# Designing a nanobody against the exodeoxyribonuclease 7 small subunit

The target is the small subunit of exodeoxyribonuclease 7 from Bacillales, part of an enzyme that degrades single-stranded DNA. The binder is a 125-residue nanobody.

Target sequence: MDKIELLTDDQINALAFEQAIERLENIVDRLESGNVPLEIAIDLFQEGMKLAKRCHKKLENIELKIETLLEEDGEIIKKPFEYEELHKE

Starting nanobody: QVQLVESGGGLVQAGGSLRLSCAASGRSISTLDMGWFRQAPGKEREFVAAILWIDGSTYYADSVKGRFTISRDNAKNTVYLQMNSLKPEDTAVYYCAALIVTLTLDFPEEAFDYWGQGTQVTVSS

Structure prediction before any mutation:
Amino acid sequence: MDKIELLTDDQINALAFEQAIERLENIVDRLESGNVPLEIAIDLFQEGMKLAKRCHKKLENIELKIETLLEEDGEIIKKPFEYEELHKE
Amino acid sequence: QVQLVESGGGLVQAGGSLRLSCAASGRSISTLDMGWFRQAPGKEREFVAAILWIDGSTYYADSVKGRFTISRDNAKNTVYLQMNSLKPEDTAVYYCAALIVTLTLDFPEEAFDYWGQGTQVTVSS
């Protein structure tokens, strides 16, 4: 067992939201099983952190899209987000 | 929990072909690595083939390379093993298996998280 197959940053960044969530759940399930050597568990935890950041970013984009739509339907809405992120999709 | 059910086994003459199916239920296989193992009478279960979810990479035991093809259809939640140019040595119970996280590319049987009940393939000469 000389190598572990982890997702690359490019693969993580290309995931659809649902795939990222499912992969994160798979990692959590694997770590909870307790069958993973410590060094491998650290690598999986780091991948899990990257996946969580990916999921968070996708949710922020959705929230910005919703707020933009609400502004078009109403004139005054308090905004927690930057408009530039809506155009990254 | 994933439930795996194999089908498509049977009796076939040497040189023939069979296609095995593995229907998954309980959860999507779209983020699971999938594989096939087989166990001949009096032998230990051995790796046959695997397919990774992330890039579709496939891996085969040397004994089946060029004759067997693993594939997946995520929309049907199903994995296939196309077996061509069958030999009597391919006679075995074939098992579908799933990995939630692949740790090594040698696919030891102990690493797989879910298993089907198996389907018999018999190749007569």
């Amino acid at each position: 067992m000389d190598k572990i197959e982890l997702l690359t940053d490019d693969q993580i960044n290309a995931l659809a939201f649902e795939q990222a969530i499912e992969r994160l759940e798979n990692i959590v399930d694997r770590l909870e099983s307790g069958n993973v050597p410590l060094e491998i568990a650290i690598d999986l935890f780091q991948e899990g952190m990257k996946l969580a950041k990916r999921c968070h970013k996708k949710l922020e984009n959705i929230e910005l899209k919703i707020e933009t739509l609400l502004e078009e339907d109403g004139e005054i809405i308090k905004k927690p987000f930057e408009y530039e992120e809506l155009h990254k999709e | 929990q994933v439930q795996l059910v194999e089908s498509g086994g049977g009796l076939v003459q040497a040189g023939g072909s069979l296609r095995l199916s593995c229907a998954a239920s309980g959860r999507s296989i779209s983020t699971l690595d999938m594989g096939w193992f087989r166990q001949a009478p009096g032998k230990e279960r051995e790796f046959v083939a695997a397919i990774l979810w992330i890039d579709g990479s496939t891996y085969y035991a040397d004994s089946v390379k060029g004759r067997f093809t693993i594939s997946r259809d995520n929309a049907k939640n199903t994995v296939y093993l196309q077996m061509n140019s069958l030999k009597p040595e391919d006679t075995a119970v074939y098992y579908c298996a799933a990995l939630i996280v692949t740790l090594t590319l040698d696919f030891p049987e102990e690493a797989f998280d879910y298993w089907g009940q198996g389907t018999q393939v018999t190749v007569s000469s």

Residues are numbered sequentially along each chain, without an antibody numbering scheme. Nothing here comes from an assay: every structure and every effect on binding is a model's prediction.

The site combines the target's N-terminal loop, including I4, E5 and L7, with a nearby helix running through Q19, E22, N26, D29 and R30. At the start, the nanobody's CDR1 loop meets the helix, CDR2 lies against target L7, Q11, L15 and R23, and CDR3 reaches both the helix and the N-terminal loop.

Mutations always refer to the binder. Each variant is made from, and compared with, the baseline, meaning the best design so far.

## T102S

With T102S in CDR3, the predicted grip on the target is looser than before, so the starting design remains the baseline.

Serine is threonine without its methyl group, and both only graze target I4 and E5. The differences lie nearby: binder V101 gains target L44, but binder L105 leaves target E5, and binder D33 comes close to that glutamate. Repulsion between these acids may contribute.

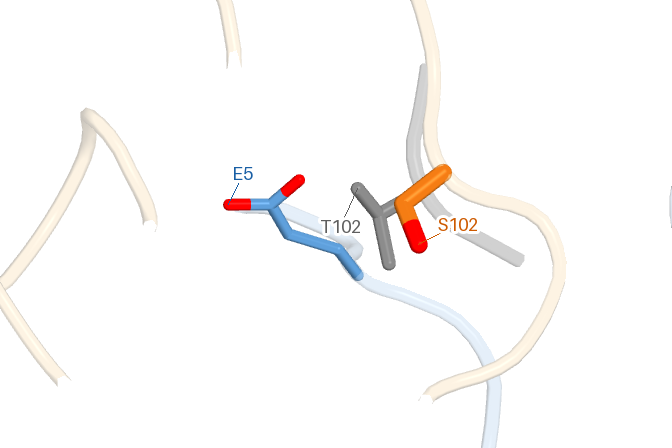
T102S beside target E5, with the old side chain in gray, the new one in orange and the target in blue. Here and below, any dashes link polar atoms that lie close in one sampled model; the text goes by what most predictions agree on, which may be fewer bonds.

## R27S, I100L and T104I

Of the baseline and the variant carrying R27S, I100L and T104I, neither is predicted to be the better binder. The baseline stays.

In CDR1, serine gives up the arginine's hydrogen bond to target N26. In CDR3, leucine 100 keeps target N26 and D29 but loses R30, while isoleucine 104 makes no lasting contact where threonine brushed target M1. A tie could mean that all are harmless or that gains and losses cancel.

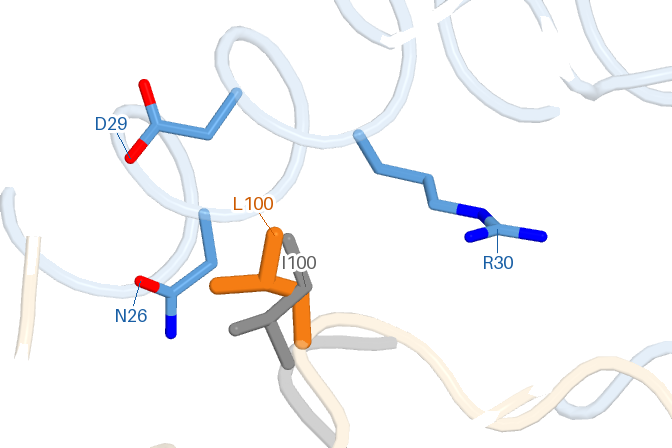
I100L with target N26, D29 and R30.

## S28L, T31D and L105I

The binder bearing S28L, T31D and L105I is predicted to underperform the baseline by a wide margin and is dropped.

It has no reliable placement on the target, so only the old contacts can guide us. Binder S28 skims target E22, and binder L105 rests on target E5. Binder T31 sits against target Q19 and hydrogen-bonds to E22 and N26. An aspartate there would face the negative charge of E22, a plausible cause that this combination cannot isolate.

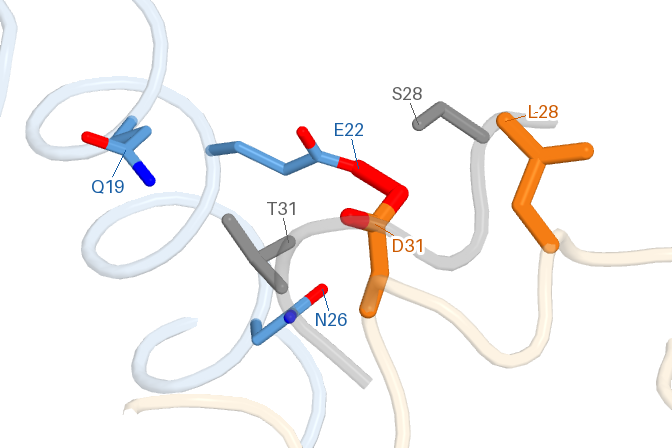
T31D and S28L with target Q19, E22 and N26.

## T31R, I100Q and L103F

With T31R, I100Q and L103F, the variant seems likely to bind far less strongly than the baseline, which is kept.

No dependable complex emerges. Arginine might complement target E22, but it is much longer than the threonine it replaces. Glutamine makes position 100 polar where isoleucine lay along the target helix, and phenylalanine adds bulk where leucine 103 met target I4 and R30. Any of these could disrupt the fit.

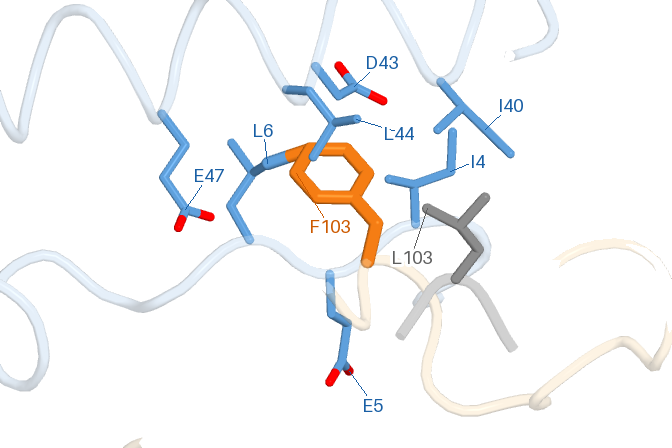
L103F with surrounding target residues, including I4, I40 and L44.

## I100L

With I100L alone, the modelled grip is tighter than before, and this variant becomes the baseline.

Leucine covers the same target residues as isoleucine: N26, D29 and R30. Its branch sits one carbon farther from the backbone, which may fit the helix surface better. Binder R27 also gains a salt bridge to target D29, although binder V101 loses target N26 and binder L105 loses target E5. In hindsight, R27S or T104I may have masked this benefit earlier.

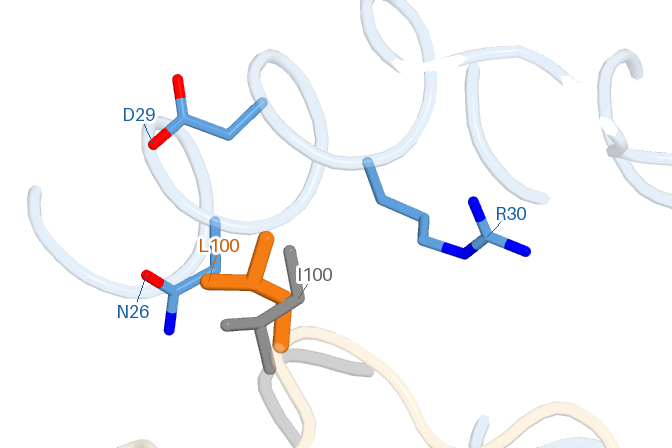
I100L against target N26, D29 and R30.

## L52R

Between the baseline and the L52R variant, the variant is the better predicted binder. R52 is carried forward with L100.

Leucine at this CDR2 position hardly reaches target E5. Arginine is longer and positively charged, and it forms a salt bridge with the glutamate, the likely source of the gain. Binder V101 also recovers target N26, and binder L105 returns to target E5.

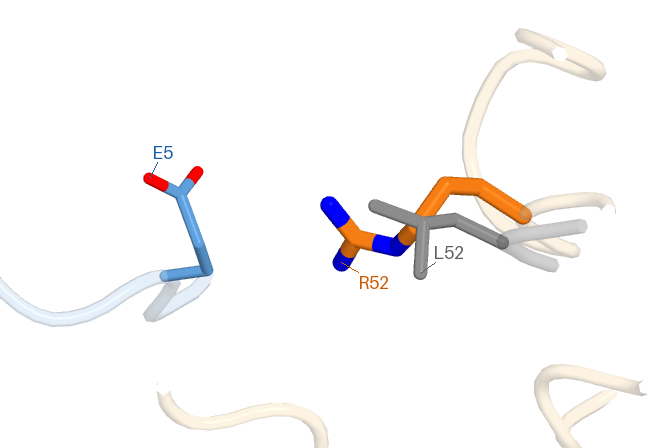
L52R beside target E5.

## T102S with R52 present

The binder bearing T102S on this new background is predicted to underperform the baseline, so threonine stays.

T102 now rests against target E5, whereas serine only skims I4 and E5, suggesting that the methyl group supplies useful contact here. Binder T31 also loses its hydrogen bond to target E22, and binder L103 trades target I40 for I4. A new salt bridge from binder D113 to target R30 does not make up the difference.

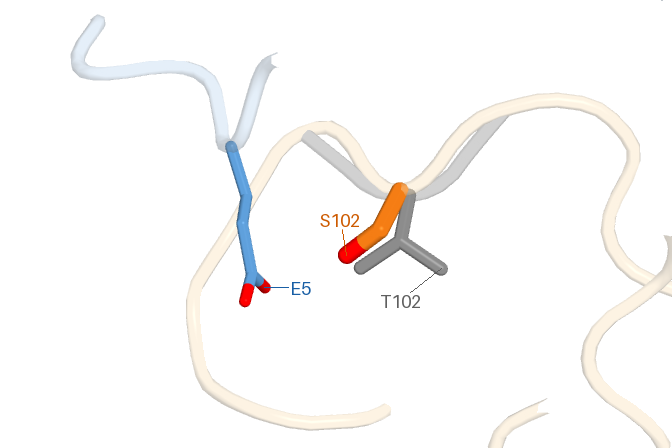
T102S next to target E5.

## L100F

The L100F variant appears, in the model, to bind much less strongly than the baseline. Leucine is retained.

Phenylalanine touches target N26 and D29, just as leucine does in this baseline. Binder L103 again moves from target I40 to I4, and binder D113 pairs with target R30. These contacts do not explain so large a drop, though a broad, rigid ring may suit the helix less well than a smaller aliphatic group.

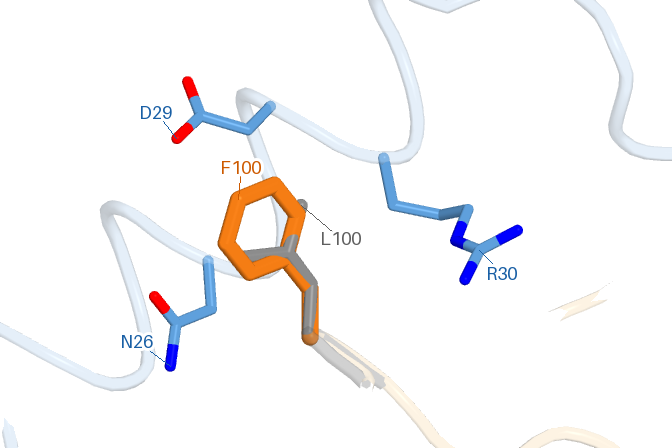
L100F with target N26, D29 and R30.

## S28N, S30I and T31G

With S28N, S30I and T31G together in CDR1, the predicted grip is far looser than before, and the variant is discarded.

The model cannot settle on a binding position. In the baseline, binder S28 grazes target E22, binder S30 hydrogen-bonds to it, and the T31 side chain hydrogen-bonds to both target E22 and N26. Isoleucine and glycine lack the hydroxyls for those bonds, so dismantling this polar network is a reasonable, though unproven, explanation.

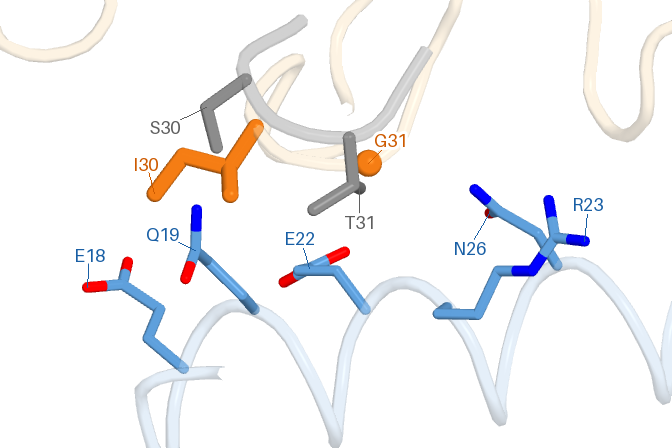
T31G and S30I with target residues including Q19, E22 and N26.

## T102V

Of the baseline and the T102V variant, the baseline is expected to bind better and is kept.

Valine has nearly threonine's shape, with a methyl replacing the hydroxyl, and it still lies against target E5. Its binder neighbors shift: L100 gains target R30, V101 swaps target N26 for L44, and L103 swaps target I40 for I4. Since serine also falls short, this version of the loop may use both threonine's branch and its hydroxyl.

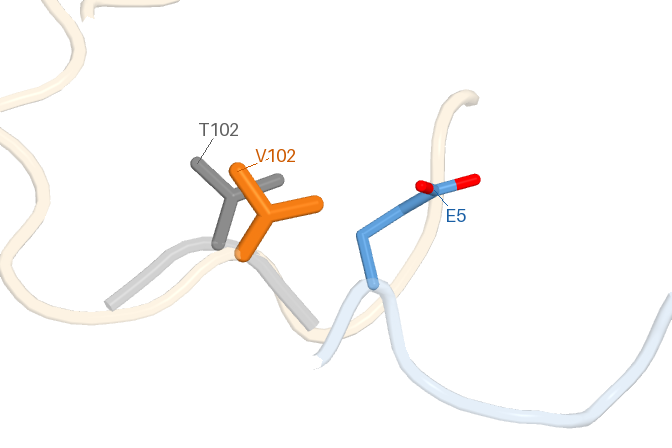
T102V beside target E5.

## L105I

The binder bearing L105I in CDR3 is predicted to underperform the baseline and is set aside.

Both side chains rest on target E5, and binder L103 once more exchanges target I40 for I4. The contacts offer little explanation, although branching next to the backbone could alter the loop's preferred shape.

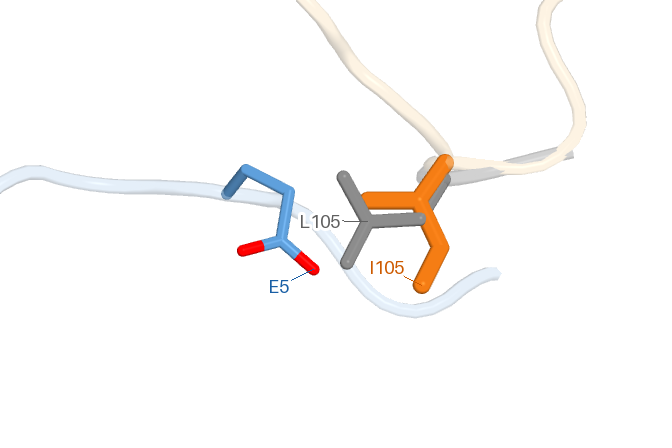
L105I beside target E5.

## R27T, V101E and L103Q

The variant with R27T, V101E and L103Q looks set to bind far less strongly than the baseline, which stands.

No trustworthy complex is obtained. Threonine cannot reproduce binder R27's salt bridge to target D29. Glutamate puts a charge where binder V101 nestles against target N26, I27 and R30, and glutamine makes position 103 polar where leucine touches target I40. Burying polar groups against hydrophobic residues is usually costly, but the blame cannot be divided here.

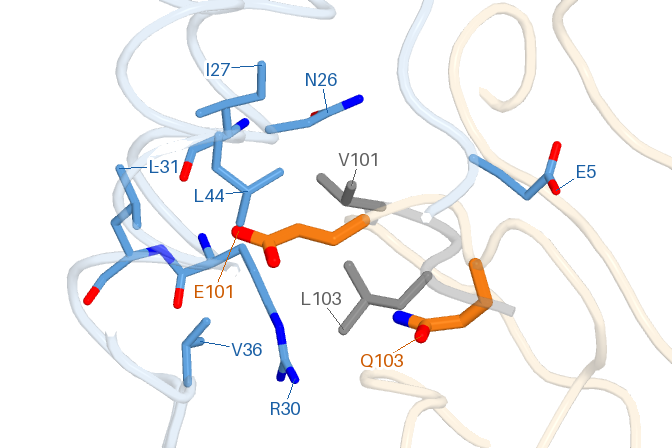
V101E and L103Q laid onto the baseline's pose, with target residues including I27, R30 and L44.

## R27M

With R27M, the computed grip is looser than before, so arginine remains.

Binder R27 hydrogen-bonds to target N26 and forms a salt bridge with D29. Methionine is also long and flexible but has neither the charge nor the hydrogen-bond donors, and it finds no stable contact. This isolated mutation suggests that arginine's charged tip is what matters.

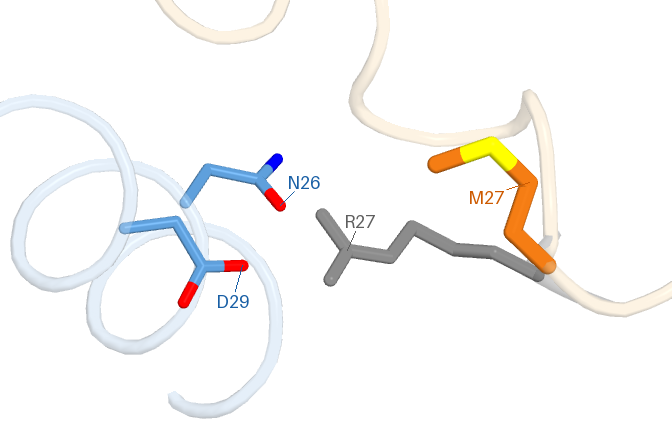
R27M with target N26 and D29.

## I54R

Of the baseline and the I54R variant, the baseline is by far the better predicted binder and is retained.

In CDR2, isoleucine lies against target L7 and Q11. Arginine keeps Q11 and forms a salt bridge with target E5, but abandons L7. CDR3 contacts rearrange, and binder T31 loses its hydrogen bond to target E22. With binder R52 already serving E5, more positive charge probably cannot repay the lost hydrophobic contact.

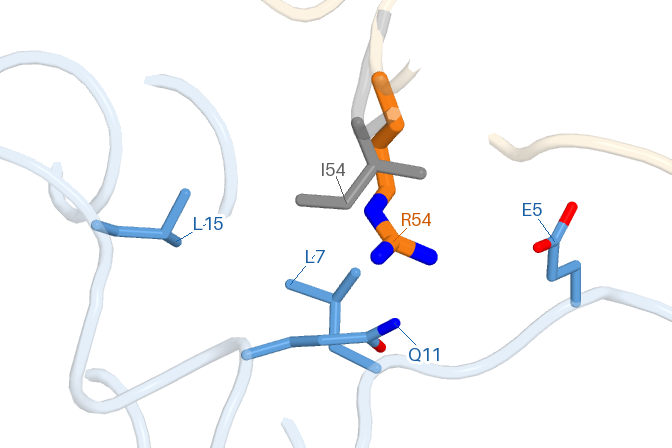
I54R with target E5, L7, Q11 and L15.

## T31V, R52P and D113M

The binder bearing T31V, R52P and D113M is predicted to fall far short of the baseline and is dropped.

Valine 31 keeps the packing on target Q19 and E22 and the backbone hydrogen bond to N26, but loses the hydroxyl's bonds. Binder S30 also lets go of target E22. Proline 52 removes the salt bridge to target E5, while methionine 113 only brushes target D29, R30 and S33. The polar losses in CDR1 and CDR2 may both contribute.

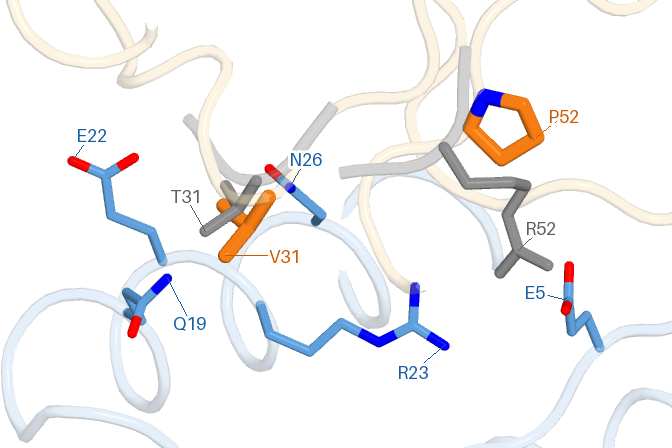
T31V and R52P with target residues including E5, E22 and N26.

## W53V

The W53V variant is modelled as binding much less strongly than the baseline. Tryptophan stays.

The large ring of binder W53 covers target L7 and L15. Valine is hydrophobic too, but probably too small to span them, and the variant has no convincing docked position. That a single mutation does this suggests W53 is an anchor.

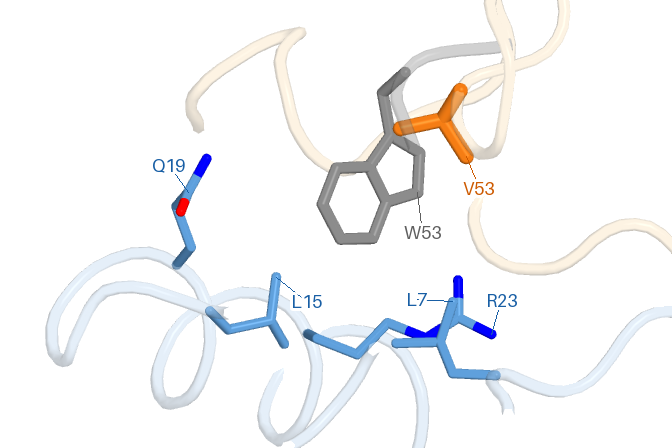
W53V with target L7, L15, Q19 and R23.

## L105V

With L105V, the predicted grip is looser than before, and the baseline is unchanged.

Leucine rests on target E5, which the shorter valine scarcely reaches, and a new salt bridge between binder D113 and target R30 does not compensate. Isoleucine keeps the E5 contact yet also falls short, so the branching near the backbone that both replacements share may matter more than length.

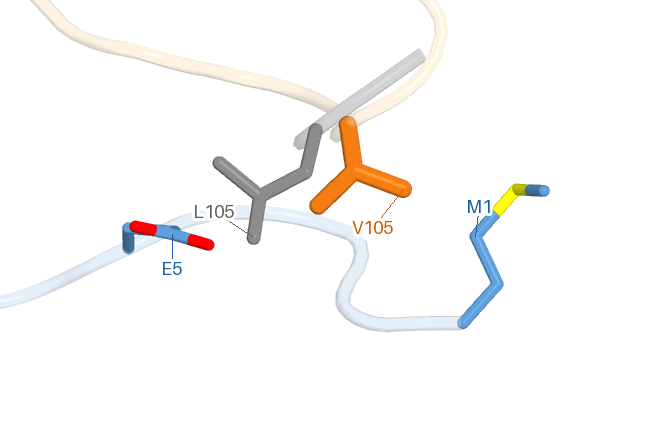
L105V with target M1 and E5.

## V101I, T102S and T104P

Between the baseline and the variant with V101I, T102S and T104P, the variant is the better predicted binder. All three mutations are carried forward.

Isoleucine 101 keeps target I27 and R30, gives up N26, and reaches the hydrophobic I4 and L44. Serine 102 makes a backbone-to-backbone hydrogen bond with target E5. Proline 104 lies against target K3 and I4, where threonine had no lasting contact, and may stiffen the loop. Binder L100 gains target R30, binder L103 moves from target I40 to I4, and binder L105 leaves E5.

No single mutation can take the credit. T102S alone is unfavorable in both earlier backgrounds, so it may either suit the reshaped loop or be a cost that its partners outweigh.

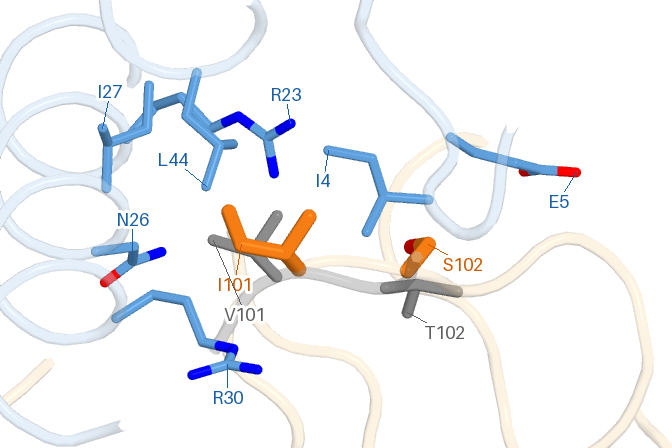
V101I and T102S with target residues including I4, E5, I27, R30 and L44.

## A111Y

The binder bearing A111Y in CDR3 is predicted to perform like the baseline, so alanine is kept.

Alanine has no persistent contact with the target, and tyrosine only grazes target D2. Binder D113 pairs with target R30, again without an overall gain. This position seems peripheral to the interface.

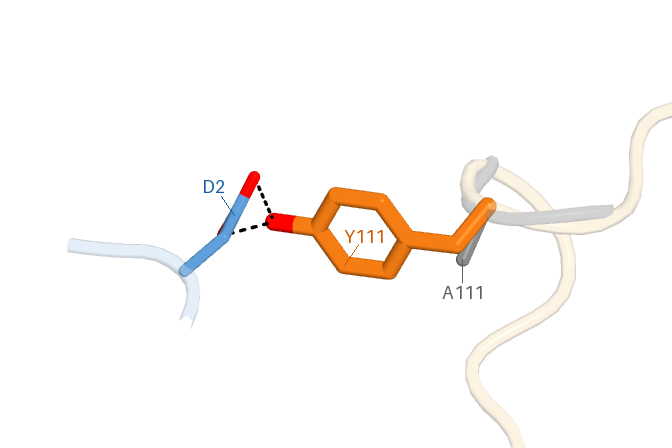
A111Y near target D2.

## The resulting design

The best design carries L52R, I100L, V101I, T102S and T104P. It is predicted to bind far better than the starting nanobody, with a confidently modelled interface.

Final sequence: QVQLVESGGGLVQAGGSLRLSCAASGRSISTLDMGWFRQAPGKEREFVAAIRWIDGSTYYADSVKGRFTISRDNAKNTVYLQMNSLKPEDTAVYYCAALLISLPLDFPEEAFDYWGQGTQVTVSS

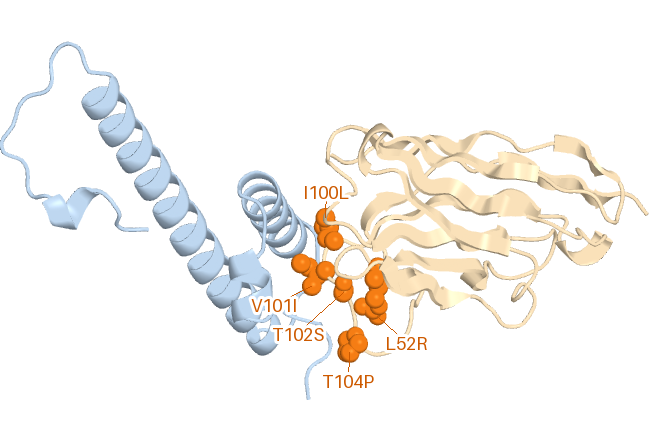
The whole final complex, with the target in pale blue, the binder in pale orange and side chains that differ from the start as orange spheres.

## What this target wants from a binder

Along the target helix, the predictions favor polar partners from CDR1. Binder R27 pairs with target E25 and D29 and hydrogen-bonds to N26, while the small hydroxyl-bearing binder residues S30 and T31 engage target E22 and N26. Every variant replacing T31 fares much worse, though each also carries other mutations.

In CDR2, they favor arginine at 52 for target E5, a large aromatic at 53 over target L7 and L15, and a hydrophobic residue at 54 against target L7.

In CDR3, they favor leucine at 100 along the helix and nonpolar residues around target I4: isoleucine at 101, also reaching target I27 and L44, leucine at 103 and proline at 104. Support for I101, S102 and P104 applies only to the set, and leucine remains the preferred residue tested at 105.

The predictions argue against removing the charge at binder position 27, shrinking 53, making 54 an arginine or putting an aromatic ring at 100, and, less certainly, against polar residues at 101 and 103. An added salt bridge is no guarantee of improvement: the favored design matches the target's acids while keeping its hydrophobic patches covered.